Researcher: The target is an Hpt domain-containing protein from Negativibacillus massiliensis, and the binder is an antibody Fv.

Target sequence: MDFLAAMESIGVDSQTVLRRFSGMEMLWKKFVFRFPEDPTYSSLEQAVLKQEDEEIERQAHALKGVAANLGFDQLSQHANQIVQLVRQRPEGYRDMIKQEWEQLKAVYQKVLDAINCCKQ

Starting design: VH: EVQLVQSGAEVKKPGSSVKVSCKASGGTFSNYSYSWVRQAPGQGLEWMGGINPELDYTNYAQKFQGRVTITADESTSTAYMELSSLRSEDTAVYYCARPDSLYFPDILSWGQGTLVTVSS VL: NFMLTQPHSVSESPGKTVTISCTRSSGEIDDANIYWYQQRPGSAPTTVIYRDDERSSGVPDRFSGSIDSSSNSASLTISGLKTEDEADYYCQSFQVPIIRSVFGGGTKLTVL

A model of the two together, with the target as the first chain:
Amino acid sequence: MDFLAAMESIGVDSQTVLRRFSGMEMLWKKFVFRFPEDPTYSSLEQAVLKQEDEEIERQAHALKGVAANLGFDQLSQHANQIVQLVRQRPEGYRDMIKQEWEQLKAVYQKVLDAINCCKQ
Amino acid sequence: EVQLVQSGAEVKKPGSSVKVSCKASGGTFSNYSYSWVRQAPGQGLEWMGGINPELDYTNYAQKFQGRVTITADESTSTAYMELSSLRSEDTAVYYCARPDSLYFPDILSWGQGTLVTVSS
Amino acid sequence: NFMLTQPHSVSESPGKTVTISCTRSSGEIDDANIYWYQQRPGSAPTTVIYRDDERSSGVPDRFSGSIDSSSNSASLTISGLKTEDEADYYCQSFQVPIIRSVFGGGTKLTVL
Repeated sequence: MDFLAAMESIGVDSQTVLRRFSGMEMLWKKFVFRFPEDPTYSSLEQAVLKQEDEEIERQAHALKGVAANLGFDQLSQHANQIVQLVRQRPEGYRDMIKQEWEQLKAVYQKVLDAINCCKQ
Repeated sequence: EVQLVQSGAEVKKPGSSVKVSCKASGGTFSNYSYSWVRQAPGQGLEWMGGINPELDYTNYAQKFQGRVTITADESTSTAYMELSSLRSEDTAVYYCARPDSLYFPDILSWGQGTLVTVSS
Repeated sequence: NFMLTQPHSVSESPGKTVTISCTRSSGEIDDANIYWYQQRPGSAPTTVIYRDDERSSGVPDRFSGSIDSSSNSASLTISGLKTEDEADYYCQSFQVPIIRSVFGGGTKLTVL
């Protein structure tokens, strides 16, 4: 599958991302292909499992930024929601983090699937 | 925990070259981007260029194009900046910097700086 | 290519609030993340704000960062000013993410 088609299939606004990369599609592609190797997702997973609030915030905020830079806006939005839940700590926030994490995990898998499709 | 340790201060004559080293510890060396930033006495921070060894990508600020060479040696975990045709205006503290996270530079860590004095 | 413009200096009394601006000359401030560095005399810079509004580890919550798209600028706000906040402050962004850095000219903060 073509790289741009794969990215657009998961909602990436390629025009906006290419502007951030000054039109350097090959550089953007190299970072996207490295994204599955970034330990931030697995670190966030462990923090959520252990209910370590400060580590959840740190890793979710890191994932928010990495995802936004690469154009994974839905992933970034879910990560940002987890950040806000830890910062605000509304009643029931731990259950809300678990619910948001399940949605984040589903979007993350869609990103991995799109990447794998265009590596072939 | 990343640490960047730079080579010691140097005194150089006009017309010569200087090569400053930046030894990195923590994480896999080639996964990071390494930037070089200088600061002349009483002046601001000035980006000179950067390298990402794994992406095989090097960029230089236009002001230094043709005089600066940035390289990396994975076997010693060391980045280098060489500035040629030195002038008195090149007297500055030279910093190396890199991100704290693998693959994506969300936070810059700074070396301790290397004073280069260019005088007759 | 773009520039980041900061005021040359700002000053304010202890306990008060100061805001340091960082204006992008072309393109949109939202195109790349904004970072803020503190540099005390004789020291290397340290990161105080990354990704527009996140404080680095150990940075007090009286430091905050923000983006204003209408003025194409970022801001560093320091409330409850202390004498140890007296330093130079630099904003920074990327023209090409991760590789090509652009620094503001720096702002000297004086705490009177």

What is the site like?

Modeller: It is mostly helical, mixing hydrophobic residues such as F21, L27, F31 and V66 with charged ones such as K30, R34 and D38. Binder residues carry VH or VL, unlabelled ones are the target's, and numbering is sequential along each chain. All structures and outcomes here are computed, with no experiment to confirm them.

Researcher: The first round makes three swaps, VH L55→F, VH Y57→F and VH L102→I. What happens?

Modeller: Beforehand, VH L55 touches K30 and F31, VH Y57 touches M24, and VH L102 touches P39. The modelled interface improves greatly, and this becomes the running best. In a shifted pose, VH F55 adds L27 and R34, VH F57 adds L27, and VH I102 lies against R34, hydrogen-bonding to it through its own backbone. Broader nonpolar packing probably helps, though no single swap can take the credit.

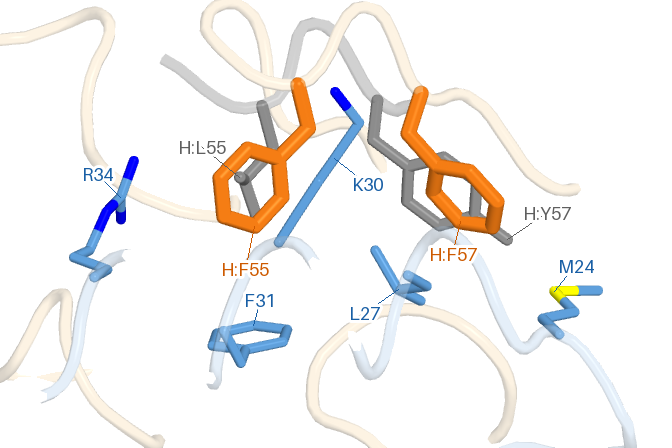
VH L55→F and VH Y57→F, with old side chains gray, new ones orange, and target M24, L27, K30, F31 and R34 blue. Only one of the repeated predictions is pictured each time, with dashes for its possible hydrogen bonds; the description keeps to bonds found in a majority of the models.

Researcher: What about VH F104→N?

Modeller: In the running best, that ring nestles among F21, F31, V66, N69 and L70. The swap makes the modelled interface deteriorate sharply. The pose shifts and asparagine keeps only V66, probably being too small and polar for this largely hydrophobic patch.

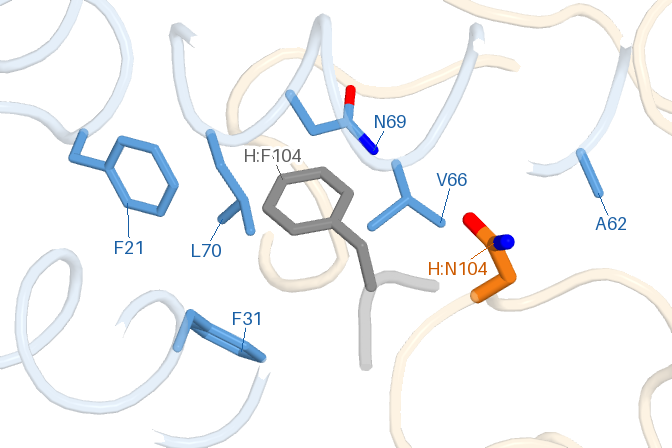
VH F104→N with target F21, F31, V66, N69 and L70.

Researcher: And VH F55→Y?

Modeller: The phenylalanine rests against L27, K30, F31 and R34. With tyrosine, the modelled interface deteriorates badly, and no reliable pose emerges. The added hydroxyl may lack room or a hydrogen-bonding partner.

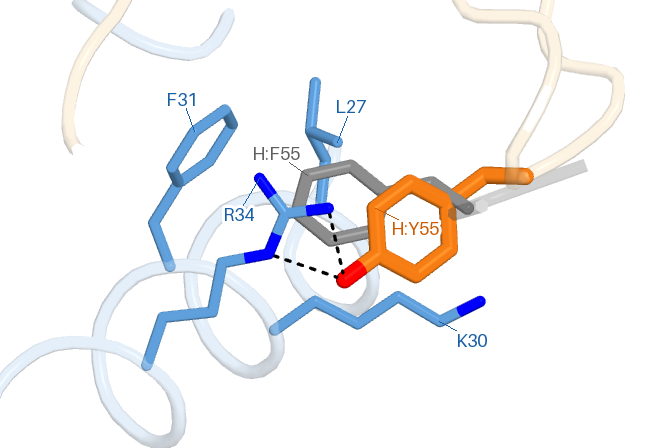
VH F55→Y beside target L27, K30, F31 and R34.

Researcher: How do VH Y103→I, VL E54→R and VL V96→Y fare together?

Modeller: VH Y103 touches R34, E37, D38 and P39, hydrogen-bonding to E37's backbone. VL E54 hydrogen-bonds to H61 and forms a salt bridge with R87, while VL V96 touches F21 and F31. The modelled interface deteriorates greatly. In a different pose, the isoleucine meets F31 and R34, the tyrosine meets N69, and the arginine pairs with E55 but approaches R58. Repulsion there may contribute, but the swaps' effects cannot be separated.

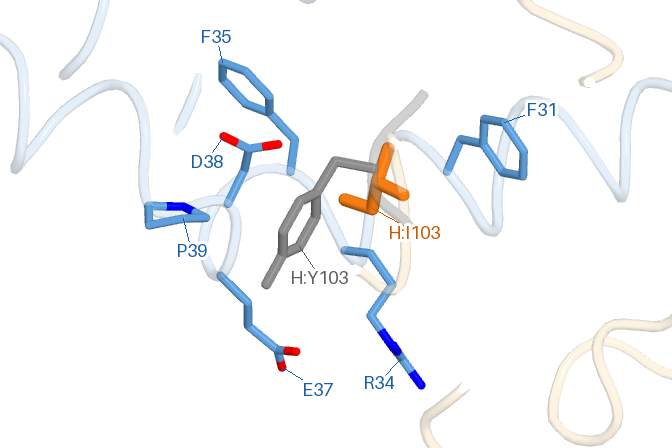
VH Y103→I with target F31, R34, E37, D38 and P39.

Researcher: What comes of VH Y103→G, VL I99→Q and VL R100→F?

Modeller: VH Y103 has those same contacts, VL I99 covers F21, M24 and L27, and VL R100 grazes S22. Here the modelled interface deteriorates steeply. The pose shifts, glycine only brushes F31, and neither new VL residue holds a contact. Lost packing on both chains is a plausible cause.

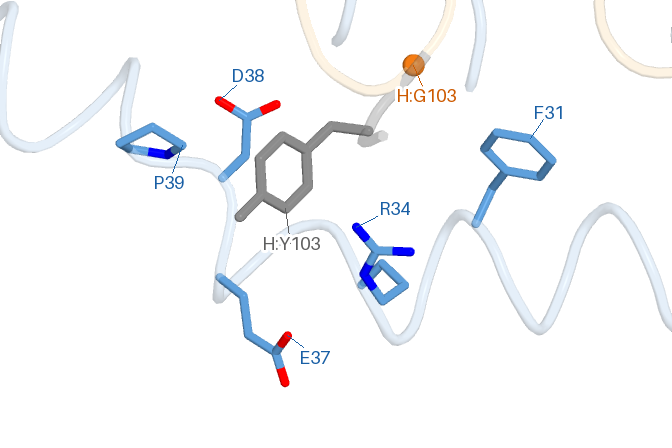
VH Y103→G with target F31, R34, E37, D38 and P39.

Researcher: What does VL D31→G do?

Modeller: The aspartate's backbone hydrogen-bonds to R20. The modelled interface is essentially unchanged, and the running best stays. Glycine makes no lasting contact, so that bond appears dispensable.

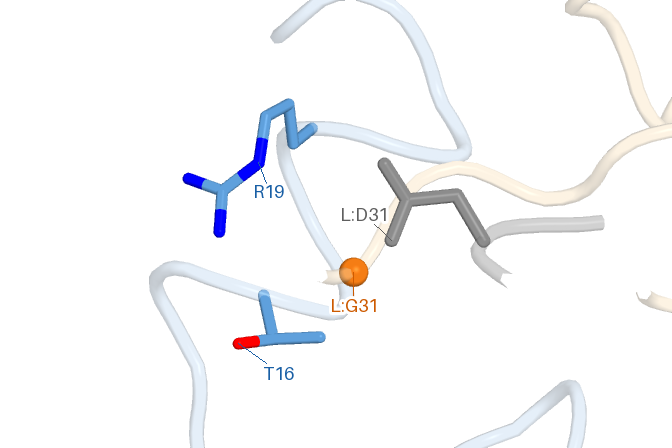
VL D31→G near target T16 and R19.

Researcher: And a round with VH F55→M, VH F57→P and VL D31→N?

Modeller: Between them, the two rings cover M24, L27, K30, F31 and R34, while VL D31 bonds to R20. The modelled interface deteriorates severely, leaving no dependable pose. Losing both rings, or constraining the loop with proline, could be responsible.

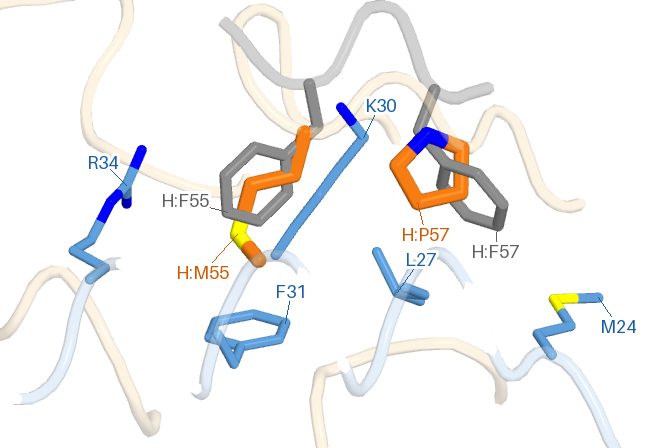
VH F55→M and VH F57→P, overlaid on the earlier pose, with target M24, L27, K30, F31 and R34.

Researcher: How about VH E54→D?

Modeller: The glutamate only skims R34. With aspartate, the modelled interface deteriorates greatly. A salt bridge to R34 forms, while elsewhere VL I99 loses F21 and M24, VL Q95 loses R20, and VL P97 gains F21. These contacts do not clearly explain so large a drop.

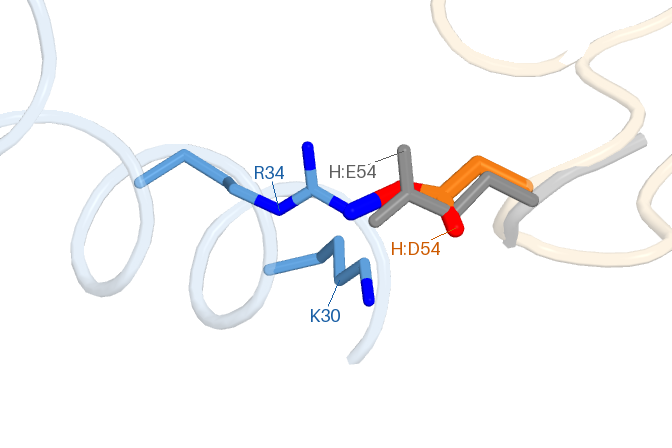
VH E54→D beside target K30 and R34.

Researcher: What happens with VL V96→Y alone?

Modeller: Valine sits against F21 and F31. Replacing it makes the modelled interface deteriorate sharply, and the binder cannot be placed with confidence. Tyrosine may be too bulky for that spot.

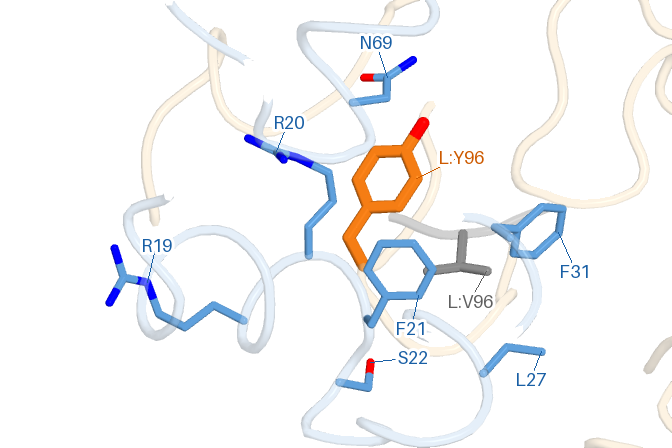
VL V96→Y, overlaid on the earlier pose, with target R20, F21, F31 and N69.

Researcher: And VH Y103→L, VL N33→Y and VL Q95→D?

Modeller: VH Y103 lies along R34 and E37 to P39, VL N33 grazes N69, and VL Q95 touches R20. Overall, the modelled interface deteriorates heavily. In a shifted pose, leucine meets R34, F35, D38 and V66, tyrosine meets G65, and aspartate has no stable partner. Losing the hydrogen bond to E37 might matter, but no swap is isolated.

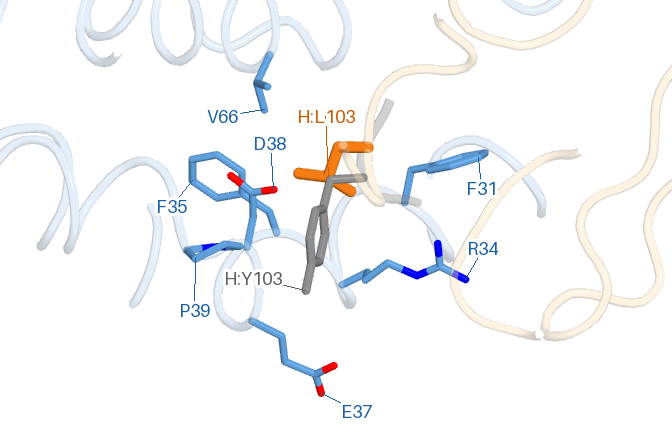
VH Y103→L with target R34, F35, D38 and V66.

Researcher: What about VL I99→Q by itself?

Modeller: Isoleucine contacts F21, M24 and L27. The modelled interface deteriorates by a wide margin, with no trustworthy pose. A polar amide probably suits that greasy patch poorly.

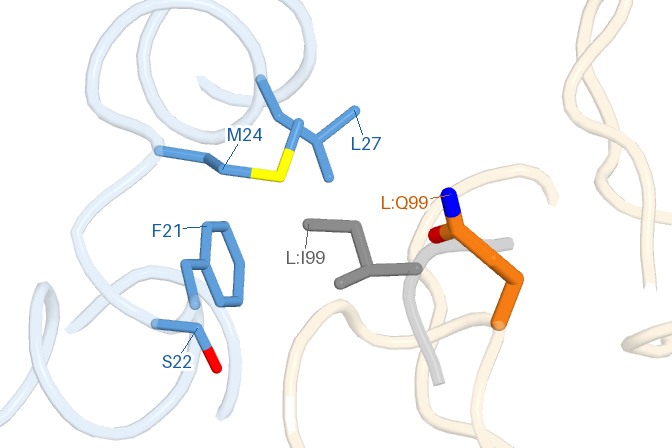
VL I99→Q beside target F21, S22, M24 and L27.

Researcher: How does VH Y103→K fare?

Modeller: The tyrosine packs along R34, E37, D38 and P39. With lysine, the modelled interface deteriorates drastically, and the pose is uncertain. A flexible cation probably cannot replace the ring's flat surface, and R34 may repel it.

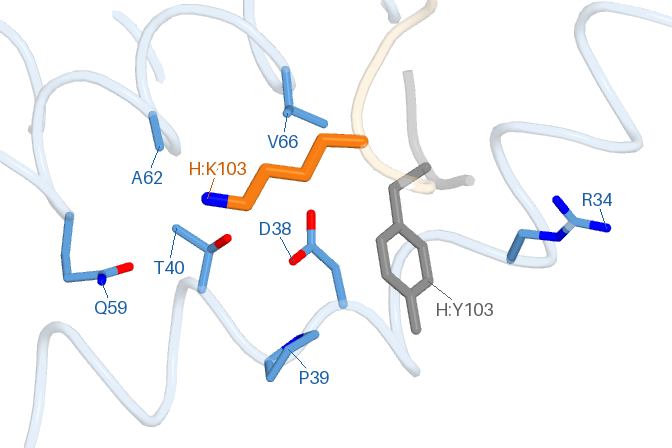
VH Y103→K, overlaid on the earlier pose, with target R34, D38 and P39.

Researcher: And VH I102→N?

Modeller: Isoleucine leans on R34 and bonds to it through its own backbone. The modelled interface deteriorates greatly. As the pose shifts, asparagine scarcely reaches R34, suggesting that the branched nonpolar side chain helps seat this loop.

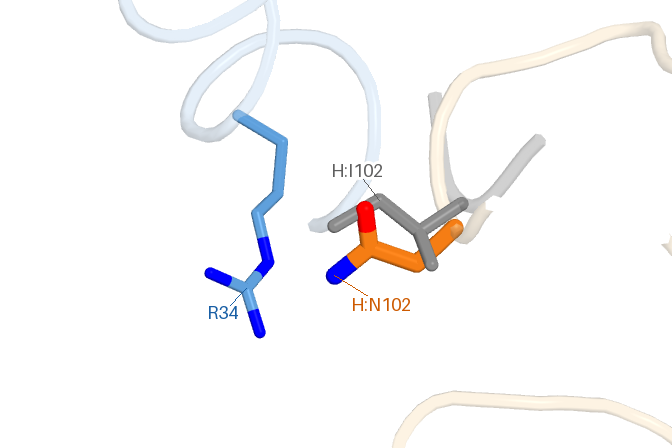
VH I102→N beside target R34.

Researcher: What follows from VH E54→R, VH F57→A and VH F104→V?

Modeller: VH E54 brushes R34, VH F57 covers M24 and L27, and VH F104 touches F21, F31, V66, N69 and L70. This round sees the modelled interface deteriorate severely, without a credible pose. Smaller hydrophobic side chains and a positive charge near R34 could each contribute.

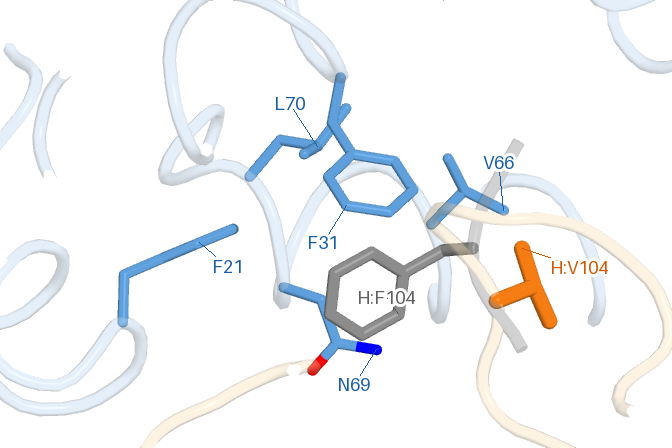
VH F104→V, overlaid on the earlier pose, with target F21, F31, V66, N69 and L70.

Researcher: What about VL P97→L?

Modeller: In the running best, the proline has no consistent target contact. The modelled interface improves greatly, and the swap is kept. Leucine reaches F21, F31 and N69, probably filling hydrophobic space, and removing proline may also free the loop. The pose shifts: VH F55 gives up L27 but bonds to K30 through its own backbone, and VH I102 loses its hydrogen bond to R34.

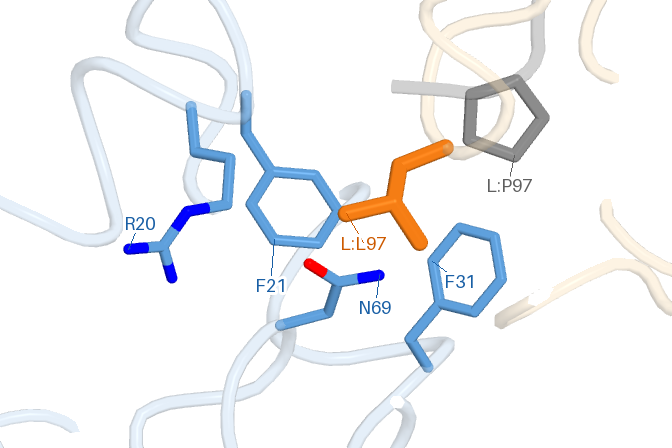
VL P97→L with target R20, F21, F31 and N69.

Researcher: Which design is best overall?

Modeller: The one carrying VH L55→F, VH Y57→F, VH L102→I and VL P97→L. Its interface is confidently predicted and far better than the starting one.

Final design: VH: EVQLVQSGAEVKKPGSSVKVSCKASGGTFSNYSYSWVRQAPGQGLEWMGGINPEFDFTNYAQKFQGRVTITADESTSTAYMELSSLRSEDTAVYYCARPDSIYFPDILSWGQGTLVTVSS VL: NFMLTQPHSVSESPGKTVTISCTRSSGEIDDANIYWYQQRPGSAPTTVIYRDDERSSGVPDRFSGSIDSSSNSASLTISGLKTEDEADYYCQSFQVLIIRSVFGGGTKLTVL

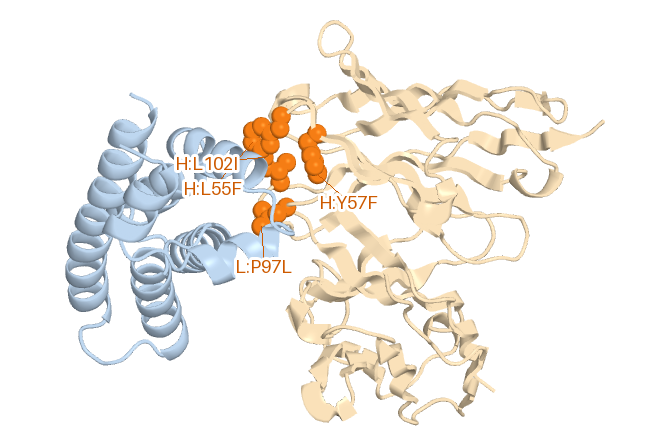
The final complex, with the target pale blue, the binder pale orange, and side chains that differ from the start as orange spheres.

Researcher: So what does this target want from a binder?

Modeller: The predictions favor hydrophobic coverage of F21, M24, L27 and F31, using phenylalanines at VH 55 and 57, isoleucine at VH 102 and leucine at VL 97, alongside VL I98. At R34, nonpolar packing combines with a hydrogen bond from VH N31 and a salt bridge from VH E54.

They also favor keeping the aromatic VH Y103 and VH F104, and the aliphatic VL V96 and VL I99, although that evidence comes from the earlier pose. In the final one, VH Y103 covers F31, D38, V66 and L70, VH F104 touches only G65, and those two VL residues are no longer among the contacts.

The swaps to avoid, by these predictions, put polar side chains in hydrophobic positions, even a single hydroxyl at VH 55, or introduce lysine at VH 103, tyrosine at VL 96 or a shorter acid at VH 54.